The target was an HTH LytTR-type domain-containing protein from Emticicia. Its binding site spanned several strands, their neighbouring loops and a helix near the C-terminus, and the binder was a nanobody (VHH).

Target sequence: MKTIENANQVSIGGRQKVCPNEVIMLQADVNYSIIHLSDGTKLIVATTLKKLEERFRQFAFIRMNKSYLVNQQFVVEEHENAMKLSNSIIINFSRRRGRNWKERQTL

Starting nanobody sequence: QVQLQESGGGLVQAGGSLRLSCAASGNIFSNYYMGWYRQAPGKEREFVAAINSLGYTNYADSVKGRFTISRDNAKNTVYLQMNSLKPEDTAVYYCASGFREYWGQGTQVTVSS

Predicted starting complex, target first:
């Protein structure tokens, strides 16, 4: 298997690294975070979504709510208070984040 | 910081065409979801079209079949091809990125009857 030569890899815990370009979204699940890859693979790590958000800070990810950190690369539709992703999942903004996002449109 | 600059607006007769450009500078552009919005006098700014970094597009119903959004990541530029223009398309057109975190200053499109 060829190594991705130019990938900026991010450590997600358990000595695992991912390329941000391959991550659709990160999902908090009680004591774990689930990393959803574009090929349909799911990786499960003990690292919290808050810590993962910090590690992905320099990439185009948007925290939608307490449970979801979403890669802009894979957004296919914007809705009134939600984003549809390329894996067909619809993620809602939390109430506060949804209000702030709508207010940016009137600036 | 991302800076956006629109160009290509102008005056055109109904049925005509224009191509808008949005050049991005500054930080990373290639992974951003990019959008076009427009604001007519006395109206709220409305969604027109958007494209993600993989080329998936979505459009407002009012422009489907007439407008085409595209992007050139090598040039950090997003385009809006506007065909079959109607007077109702008259507005200031804005480019946005980062889920509306960054906006251009806008370009005026005026469609005369």
């Amino acid at each position: 298997m060829k190594t991705i030569e130019n990938a900026n890899q991010v450590s997600i815990g358990g000595r695992q690294k991912v390329c941000p370009n391959e991550v659709i979204m990160l999902q908090a699940d009680v004591n774990y975070s689930i990393i959803h890859l574009s090929d349909g693979t799911k990786l499960i790590v003990a690292t919290t979504l808050k810590k993962l958000e910090e590690r992905f800070r320099q990439f185009a990810f948007i925290r939608m709510n307490k449970s979801y950190l979403v890669n802009q690369q894979f957004v296919v539709e914007e809705h009134e208070n939600a984003m549809k992703l390329s894996n067909s999942i619809i993620i809602n903004f939390s109430r506060r984040r949804g209000r702030n996002w709508k207010e940016r449109q009137t600036l | 910081q991302v800076q956006l600059q629109e160009s290509g607006g102008g005056l055109v007769q109904a049925g005509g065409s224009l191509r808008l450009s949005c050049a991005a500078s500054g930080n990373i552009f290639s992974n951003y979801y990019m959008g076009w919005y427009r604001q007519a006098p006395g109206k709220e700014r409305e969604f027109v079209a958007a494209i993600n970094s993989l080329g998936y597009t979505n459009y407002a119903d009012s422009v489907k079949g007439r407008f085409t959004i595209s992007r050139d990541n090598a040039k950090n530029t997003v385009y809006l091809q506007m065909n079959s223009l109607k007077p109702e398309d008259t507005a200031v057109y804005y480019c946005a990125s980062g889920f509306r975190e960054y906006w251009g200053q806008g370009t005026q499109v005026t469609v005369s009857s």

Residues were numbered sequentially along each chain, not by an antibody scheme. The target site included Ile62, Met64, Val76, Glu78 and Met83 in strands, Ala60, Gln72 to Val75 and Phe93 in loops, and Trp101, Arg104 and Gln105 in the helix. All structures and effects on binding came from computational prediction, and none was measured. Each mutant was made from and compared with the parent sequence, meaning the best design up to that point.

## Mutant 1: N58S/R100Q

Binder Asn58 in CDR2 had hydrogen-bonded to the backbone of target Val76 and touched Glu77. Binder Arg100 in CDR3 had formed a salt bridge with target Glu78 and lain against Trp101, Arg104 and Gln105, hydrogen-bonding to the Trp101 backbone and to Gln105. The N58S/R100Q mutant was predicted to bind worse. It could not be placed reliably on the target, and although loss of the positive charge was a plausible cause, the two edits were not separable.

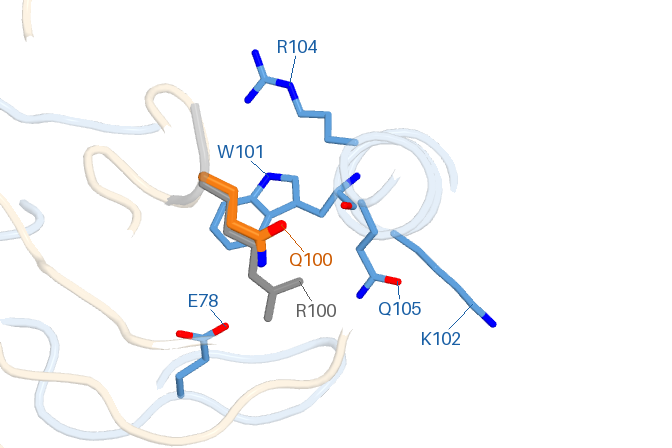
R100Q is shown with the old side chain in gray, the new one in orange, and target Glu78, Trp101, Arg104 and Gln105 in blue. Here and below, any dashes link polar atoms that lie close in one sampled model; the text goes by what most predictions agree on, which may be fewer bonds.

## Mutant 2: R100T

R100T changed only the arginine that linked target Glu78 to the helix. The edit was predicted to destabilize the complex greatly, and no dependable pose emerged. Threonine, being short and neutral, probably could neither reach the glutamate nor cover the helix surface.

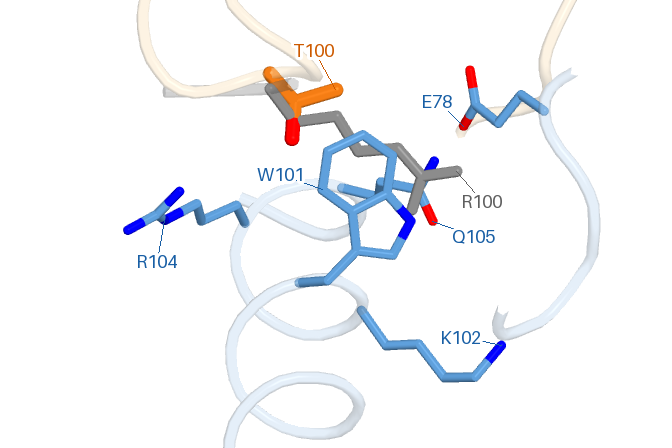
R100T is shown among target Glu78, Trp101, Arg104 and Gln105.

## Mutant 3: F99G/R100P

F99G/R100P replaced the same arginine along with binder Phe99, which had rested against target Ile62, Gln72, Val75 and Met83 while its backbone hydrogen-bonded to Trp101 and Arg104. This mutant was predicted to bind far worse. Its contacts were unresolved, but it lacked both the aromatic ring and the charge, and a glycine-proline pair may also have reshaped CDR3.

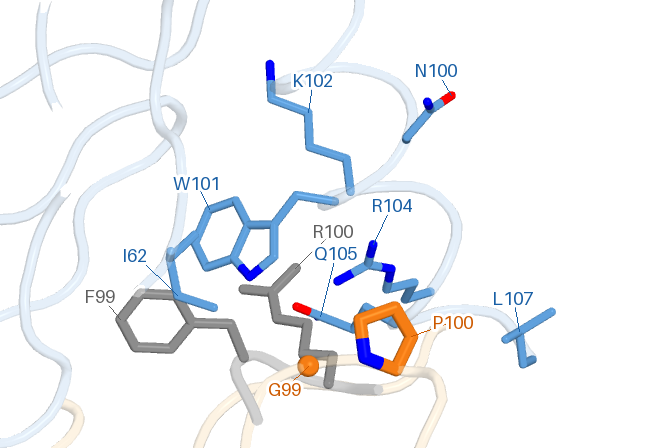
F99G/R100P is superimposed on the parent's pose beside target Ile62, Trp101, Arg104 and Gln105.

## Mutant 4: R100S/E101K

R100S/E101K removed the salt-bridging arginine and placed a lysine next door, where binder Glu101 had only grazed target Arg104. Much worse binding was predicted, with no settled pose. A positive charge one position along apparently could not stand in for the one facing target Glu78.

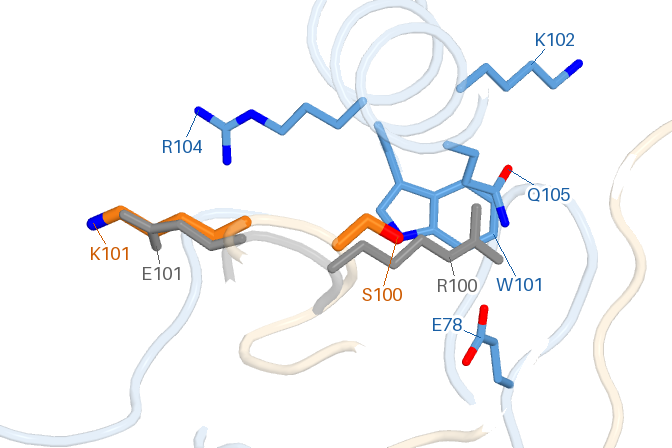
R100S/E101K appears with target Glu78, Trp101, Arg104 and Gln105.

## Mutant 5: S53T/L54Y

In CDR2, binder Ser53 had brushed target Gln73, and binder Leu54 had sat against target Gln73 and Phe74. Together, the S53T/L54Y edits were predicted to destabilize the complex severely. The new contacts could not be assigned. Both side chains grew, so either might have crowded the target loop.

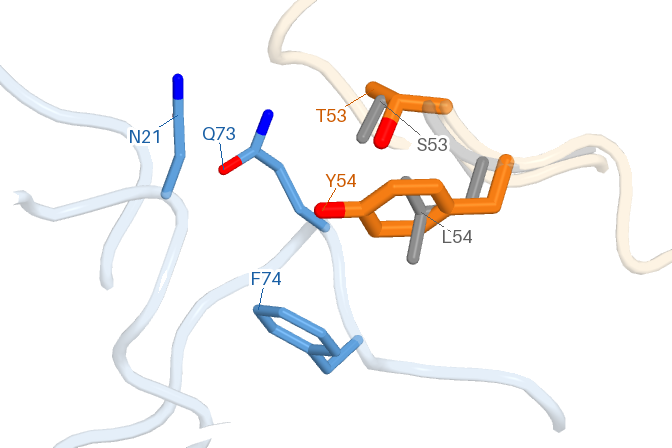
S53T/L54Y is drawn beside target Asn21, Gln73 and Phe74.

## Mutant 6: Y56P/N58T

Y56P/N58T altered two binder residues at target Val76: Tyr56 had leaned on it, and Asn58 had bonded to its backbone. The mutant was predicted to bind much worse, and its position on the target was uncertain. Proline may have distorted CDR2, or threonine may have failed to keep the hydrogen bond.

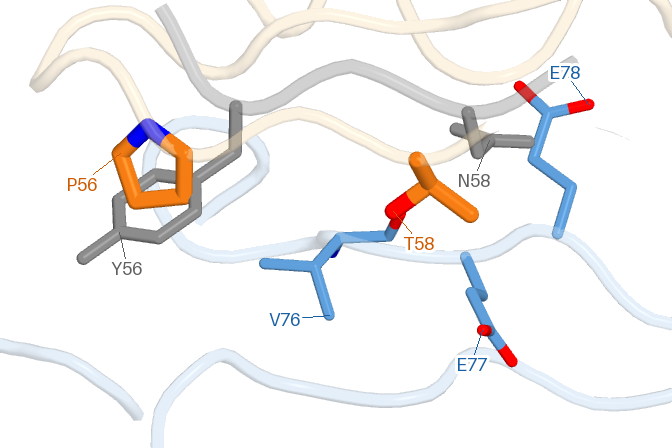
Y56P/N58T is shown along target Val76, Glu77 and Glu78.

## Mutant 7: Y56G

Y56G alone removed the side chain that had covered target Val76. It was predicted to destabilize the complex strongly and gave no trustworthy pose. Lost contact with the valine and a more flexible CDR2 backbone were both reasonable explanations.

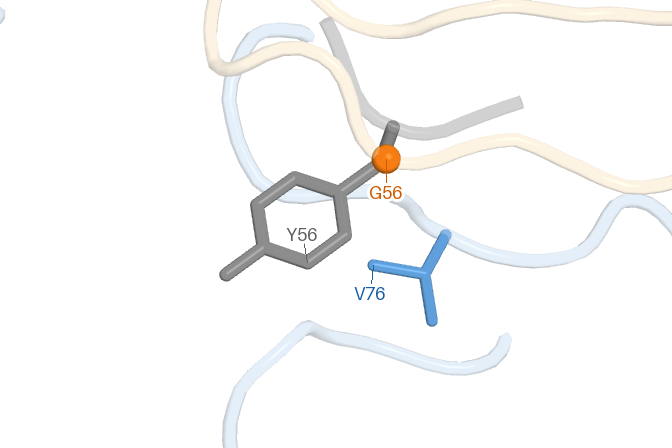
Y56G is shown next to target Val76.

## Mutant 8: Y33R/M34I

In CDR1, binder Tyr33 had contacted target Gln72 and Val75, with hydrogen bonds to Glu78 and, through its own backbone, to Gln72. Binder Met34 had made no consistent target contact. With Y33R/M34I, the nanobody was predicted to bind worse. No reliable pose showed whether arginine paired with target Glu78, and the cost could have come from losing the ring or from altered packing within the nanobody.

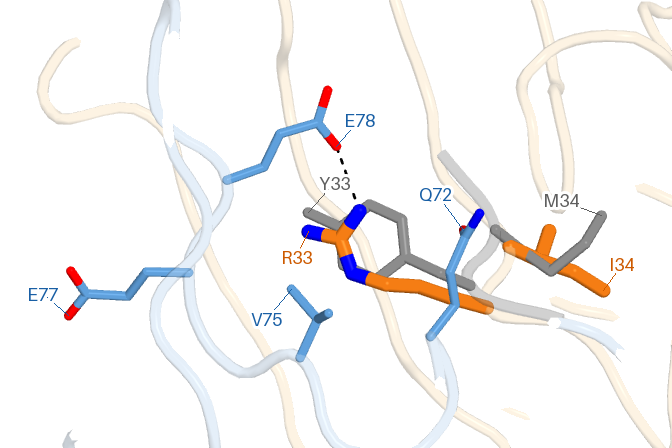
Y33R/M34I appears near target Gln72, Val75, Glu77 and Glu78.

## Mutant 9: R100K

R100K exchanged the arginine between target Glu78 and the helix for lysine. The mutant was predicted to bind better and became the parent sequence. Binder Lys100 kept the salt bridge, the contacts with target Trp101, Arg104 and Gln105, and the hydrogen bond to Gln105, losing only the bond to the Trp101 backbone. Set against R100T, this suggested that a long, positive side chain suited the position, although the contacts did not explain lysine's advantage over arginine.

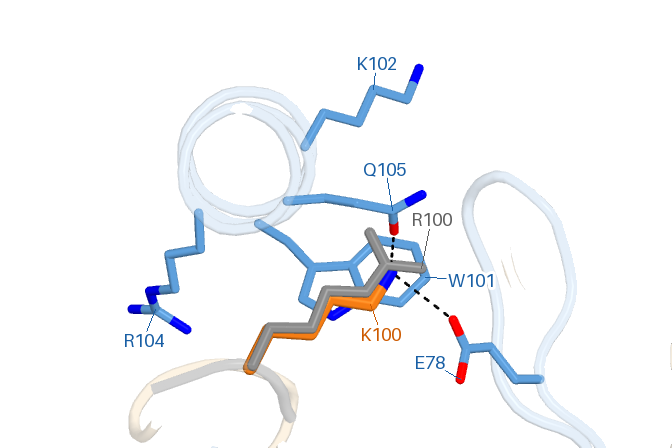
R100K is shown among target Glu78, Trp101, Arg104 and Gln105.

## Mutant 10: N52Y

Binder Asn52 in CDR2 had hydrogen-bonded to the backbone of target Gln73 and Val75. N52Y was predicted to destabilize the complex greatly, leaving the pose undefined. A compact amide can bond to a backbone at close range, and a tyrosine ring probably could not fit the same space.

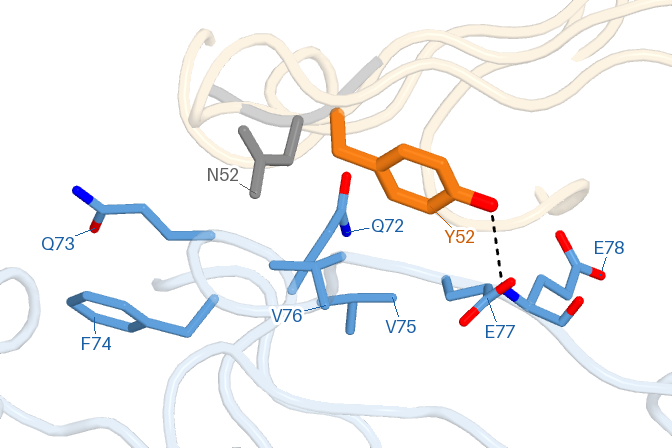
N52Y is drawn against the target segment from Gln72 to Glu78.

## Mutant 11: Y32N/Y56E

Y32N/Y56E replaced binder Tyr32, which had touched target Ala60, and binder Tyr56, which had touched target Val76. The pair was predicted to stabilize the complex and was carried forward. Binder Asn32 now met target Gln72, binder Glu56 still lay on target Val76, and binder Asn31 gained a backbone-to-backbone hydrogen bond with target Gln73. Neither edit could be credited alone, but position 56 evidently did not require a ring. Unlike glycine, glutamate offered methylene groups that could cover the valine.

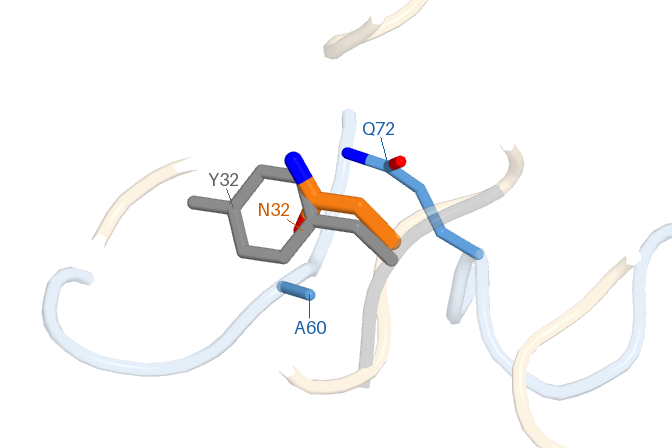
Y32N is shown with target Ala60 and Gln72.

## Mutant 12: S53A

S53A removed the hydroxyl from a binder serine in marginal contact with target Gln73. Worse binding was predicted. Alanine made similarly faint contact, while binder Tyr33 lost a hydrogen bond to the backbone of target Glu78. The effect may have been indirect, since the local contacts did not account for it.

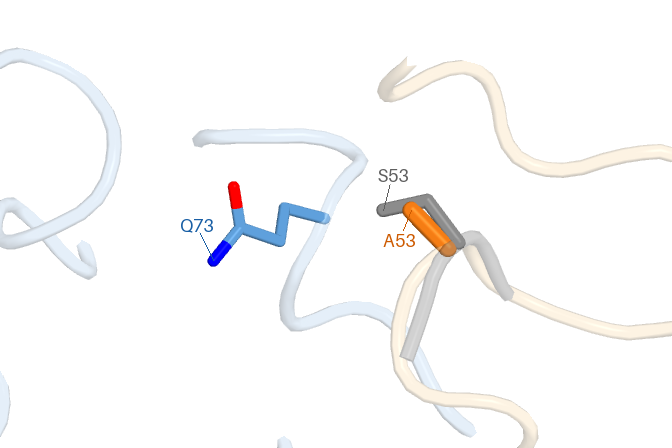
S53A is shown beside target Gln73.

## Mutant 13: F99H

In the parent sequence, binder Phe99 was surrounded by target Ile62, Gln72, Val75, Met83, Phe93 and Trp101. The F99H mutant was predicted to bind far worse and could not be positioned with any certainty. The smaller, more polar histidine ring was probably a poor match for this largely hydrophobic pocket.

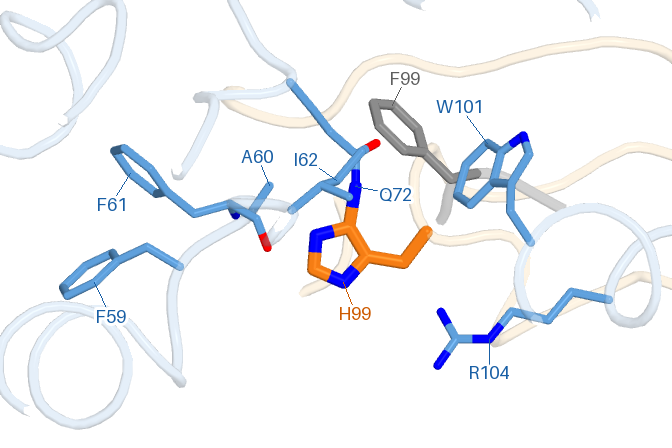
F99H appears with target residues including Ile62, Gln72, Trp101 and Arg104.

## Mutant 14: S53A/F99L

S53A/F99L combined the alanine edit near target Gln73 with leucine in place of the pocket-filling phenylalanine. The combination was predicted to destabilize the complex. Binder Ala53 settled against target Gln73. Binder Leu99 retained target Ile62, Gln72 and Met83 but lost Val75, Phe93 and Trp101. An underfilled pocket likely contributed, though S53A had also been unfavorable by itself.

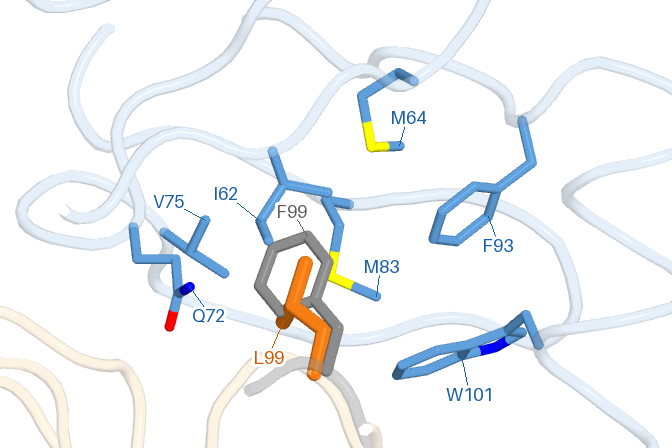
F99L is shown among target Ile62, Met64, Gln72, Val75, Met83, Phe93 and Trp101.

## Mutant 15: N31I/S53G

Both binder residues changed by N31I/S53G had faced target Gln73, Asn31 through a backbone hydrogen bond and Ser53 through a glancing contact. This mutant was predicted to bind better and became the parent sequence. Binder Ile31 lost that bond and only skimmed target Ala60 and Gln72, while binder Gly53 remained in light contact with target Gln73. Binder Asn32 and Tyr33 gained contacts with target Gln73 and Gln72, respectively, although the tyrosine gave up its packing against target Glu78 and its bond to that residue's backbone. The benefit may have come from a reseating of CDR1, with the share of each edit unclear.

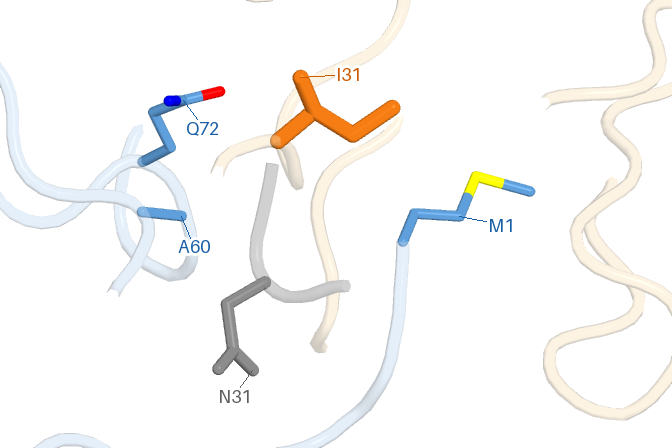
N31I is shown near target Met1, Ala60 and Gln72, with the earlier binder superimposed on the mutant's pose.

## Mutant 16: F99L

F99L was next made alone, in a parent whose Phe99 touched target Ile62, Met64, Gln72, Val75, Met83, Phe93 and Trp101. The edit was predicted to destabilize the complex. Leucine kept the backbone hydrogen bond to target Arg104 but reached only Ile62 and Trp101 in the pocket, and binder Arg45 no longer rested against target Gln105. Hydrophobicity alone seemed insufficient without the size and flat shape of the phenyl ring.

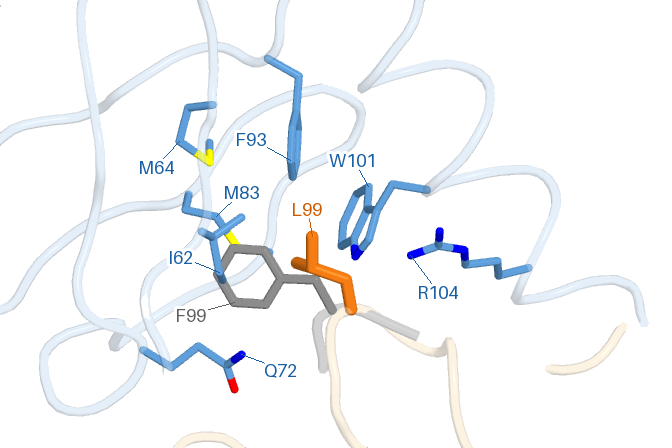
F99L is drawn with target Ile62, Met64, Gln72, Met83, Phe93, Trp101 and Arg104.

## Mutant 17: I31N/F99L

I31N/F99L paired the same pocket edit with a reversal of binder Ile31, which had lightly touched target Ala60 and Gln72. The mutant was predicted to bind far worse. Binder Asn31 regained its backbone bond to target Gln73, and binder Tyr33 again lay against target Glu78. However, binder Asn32 lost its packing against target Gln72 and Gln73, as did binder Arg45 against target Gln105, and the leucine's pocket contacts shrank to target Ile62. The larger penalty than with F99L alone suggested that isoleucine at position 31 was useful despite its sparse contacts.

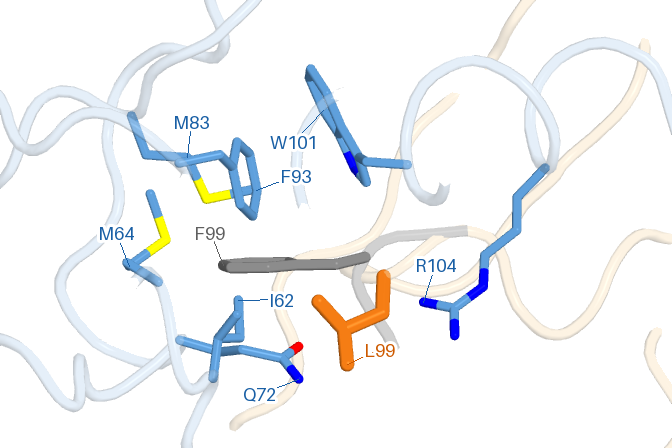
F99L appears beside target Ile62, Met64, Gln72, Met83, Phe93, Trp101 and Arg104.

## Mutant 18: I31N/G98N

I31N/G98N joined that reversal to an edit of binder Gly98 in CDR3, which had been in slight contact with target Ile62, Gln72 and Arg104. These edits were predicted to destabilize the complex. Binder Asn31 and Asn98 hydrogen-bonded to target Gln73 and Gln72, respectively, and binder Phe29 reached target Gln58, yet binder Asn32 again lost its packing against target Gln72 and Gln73. The new polar bonds may not have repaid that loss and the cost of shedding water.

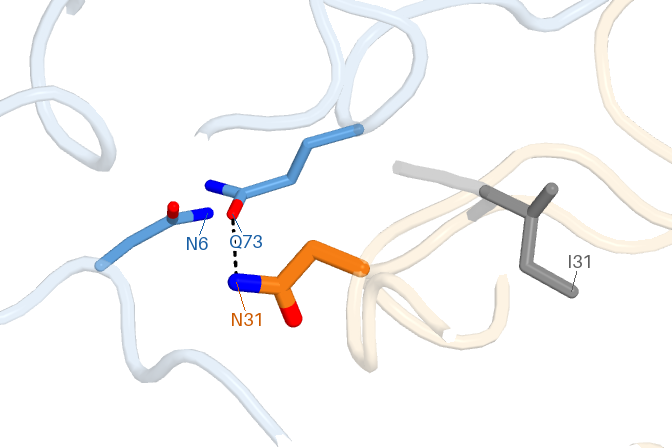
I31N is shown near target Asn6 and Gln73, with the earlier binder superimposed on the mutant's pose.

## Final design and target preferences

Mutant 15 was the best design overall. It carried N31I/Y32N/S53G/Y56E/R100K and was predicted to bind far better than the starting nanobody, with a confidently modelled interface.

Final sequence: QVQLQESGGGLVQAGGSLRLSCAASGNIFSINYMGWYRQAPGKEREFVAAINGLGETNYADSVKGRFTISRDNAKNTVYLQMNSLKPEDTAVYYCASGFKEYWGQGTQVTVSS

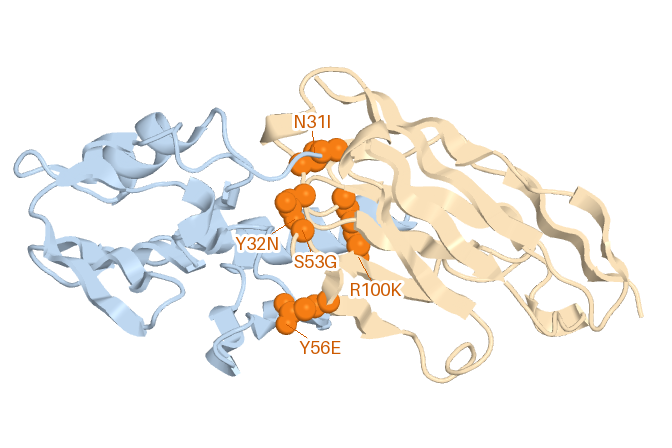
The whole final complex is shown with the target in pale blue, the binder in pale orange, and side chains that differ from the start as orange spheres.

The predictions favored two anchors in CDR3: phenylalanine at binder position 99, filling the hydrophobic pocket around target Ile62, Met83, Phe93 and Trp101, and a long cation at position 100, preferably lysine, pairing with target Glu78. Binder Tyr33 also hydrogen-bonded to that glutamate. The unedited framework residues Tyr37, Arg45, Phe47 and Trp103 completed the modelled contacts with target Glu78 and the helix.

In CDR2, the predictions favored asparagine at position 52 against the target backbone, leucine retained at 54, and a side chain at 56 able to cover target Val76. The final glutamate there also hydrogen-bonded to target Ser86. Binder Ile31 with Gly53, and Asn32 with Glu56, were favored as pairs, in a pose that seated CDR1 against target Gln72 and Gln73.

The predictions disfavored neutral residues at binder position 100, smaller or more polar residues at 99, a bulky ring at 52, joint enlargement of 53 and 54, alanine in place of serine at 53, and glycine at 56. Added hydrogen bonds did not improve predicted binding when they came with the loss of CDR1 packing against those two target glutamines.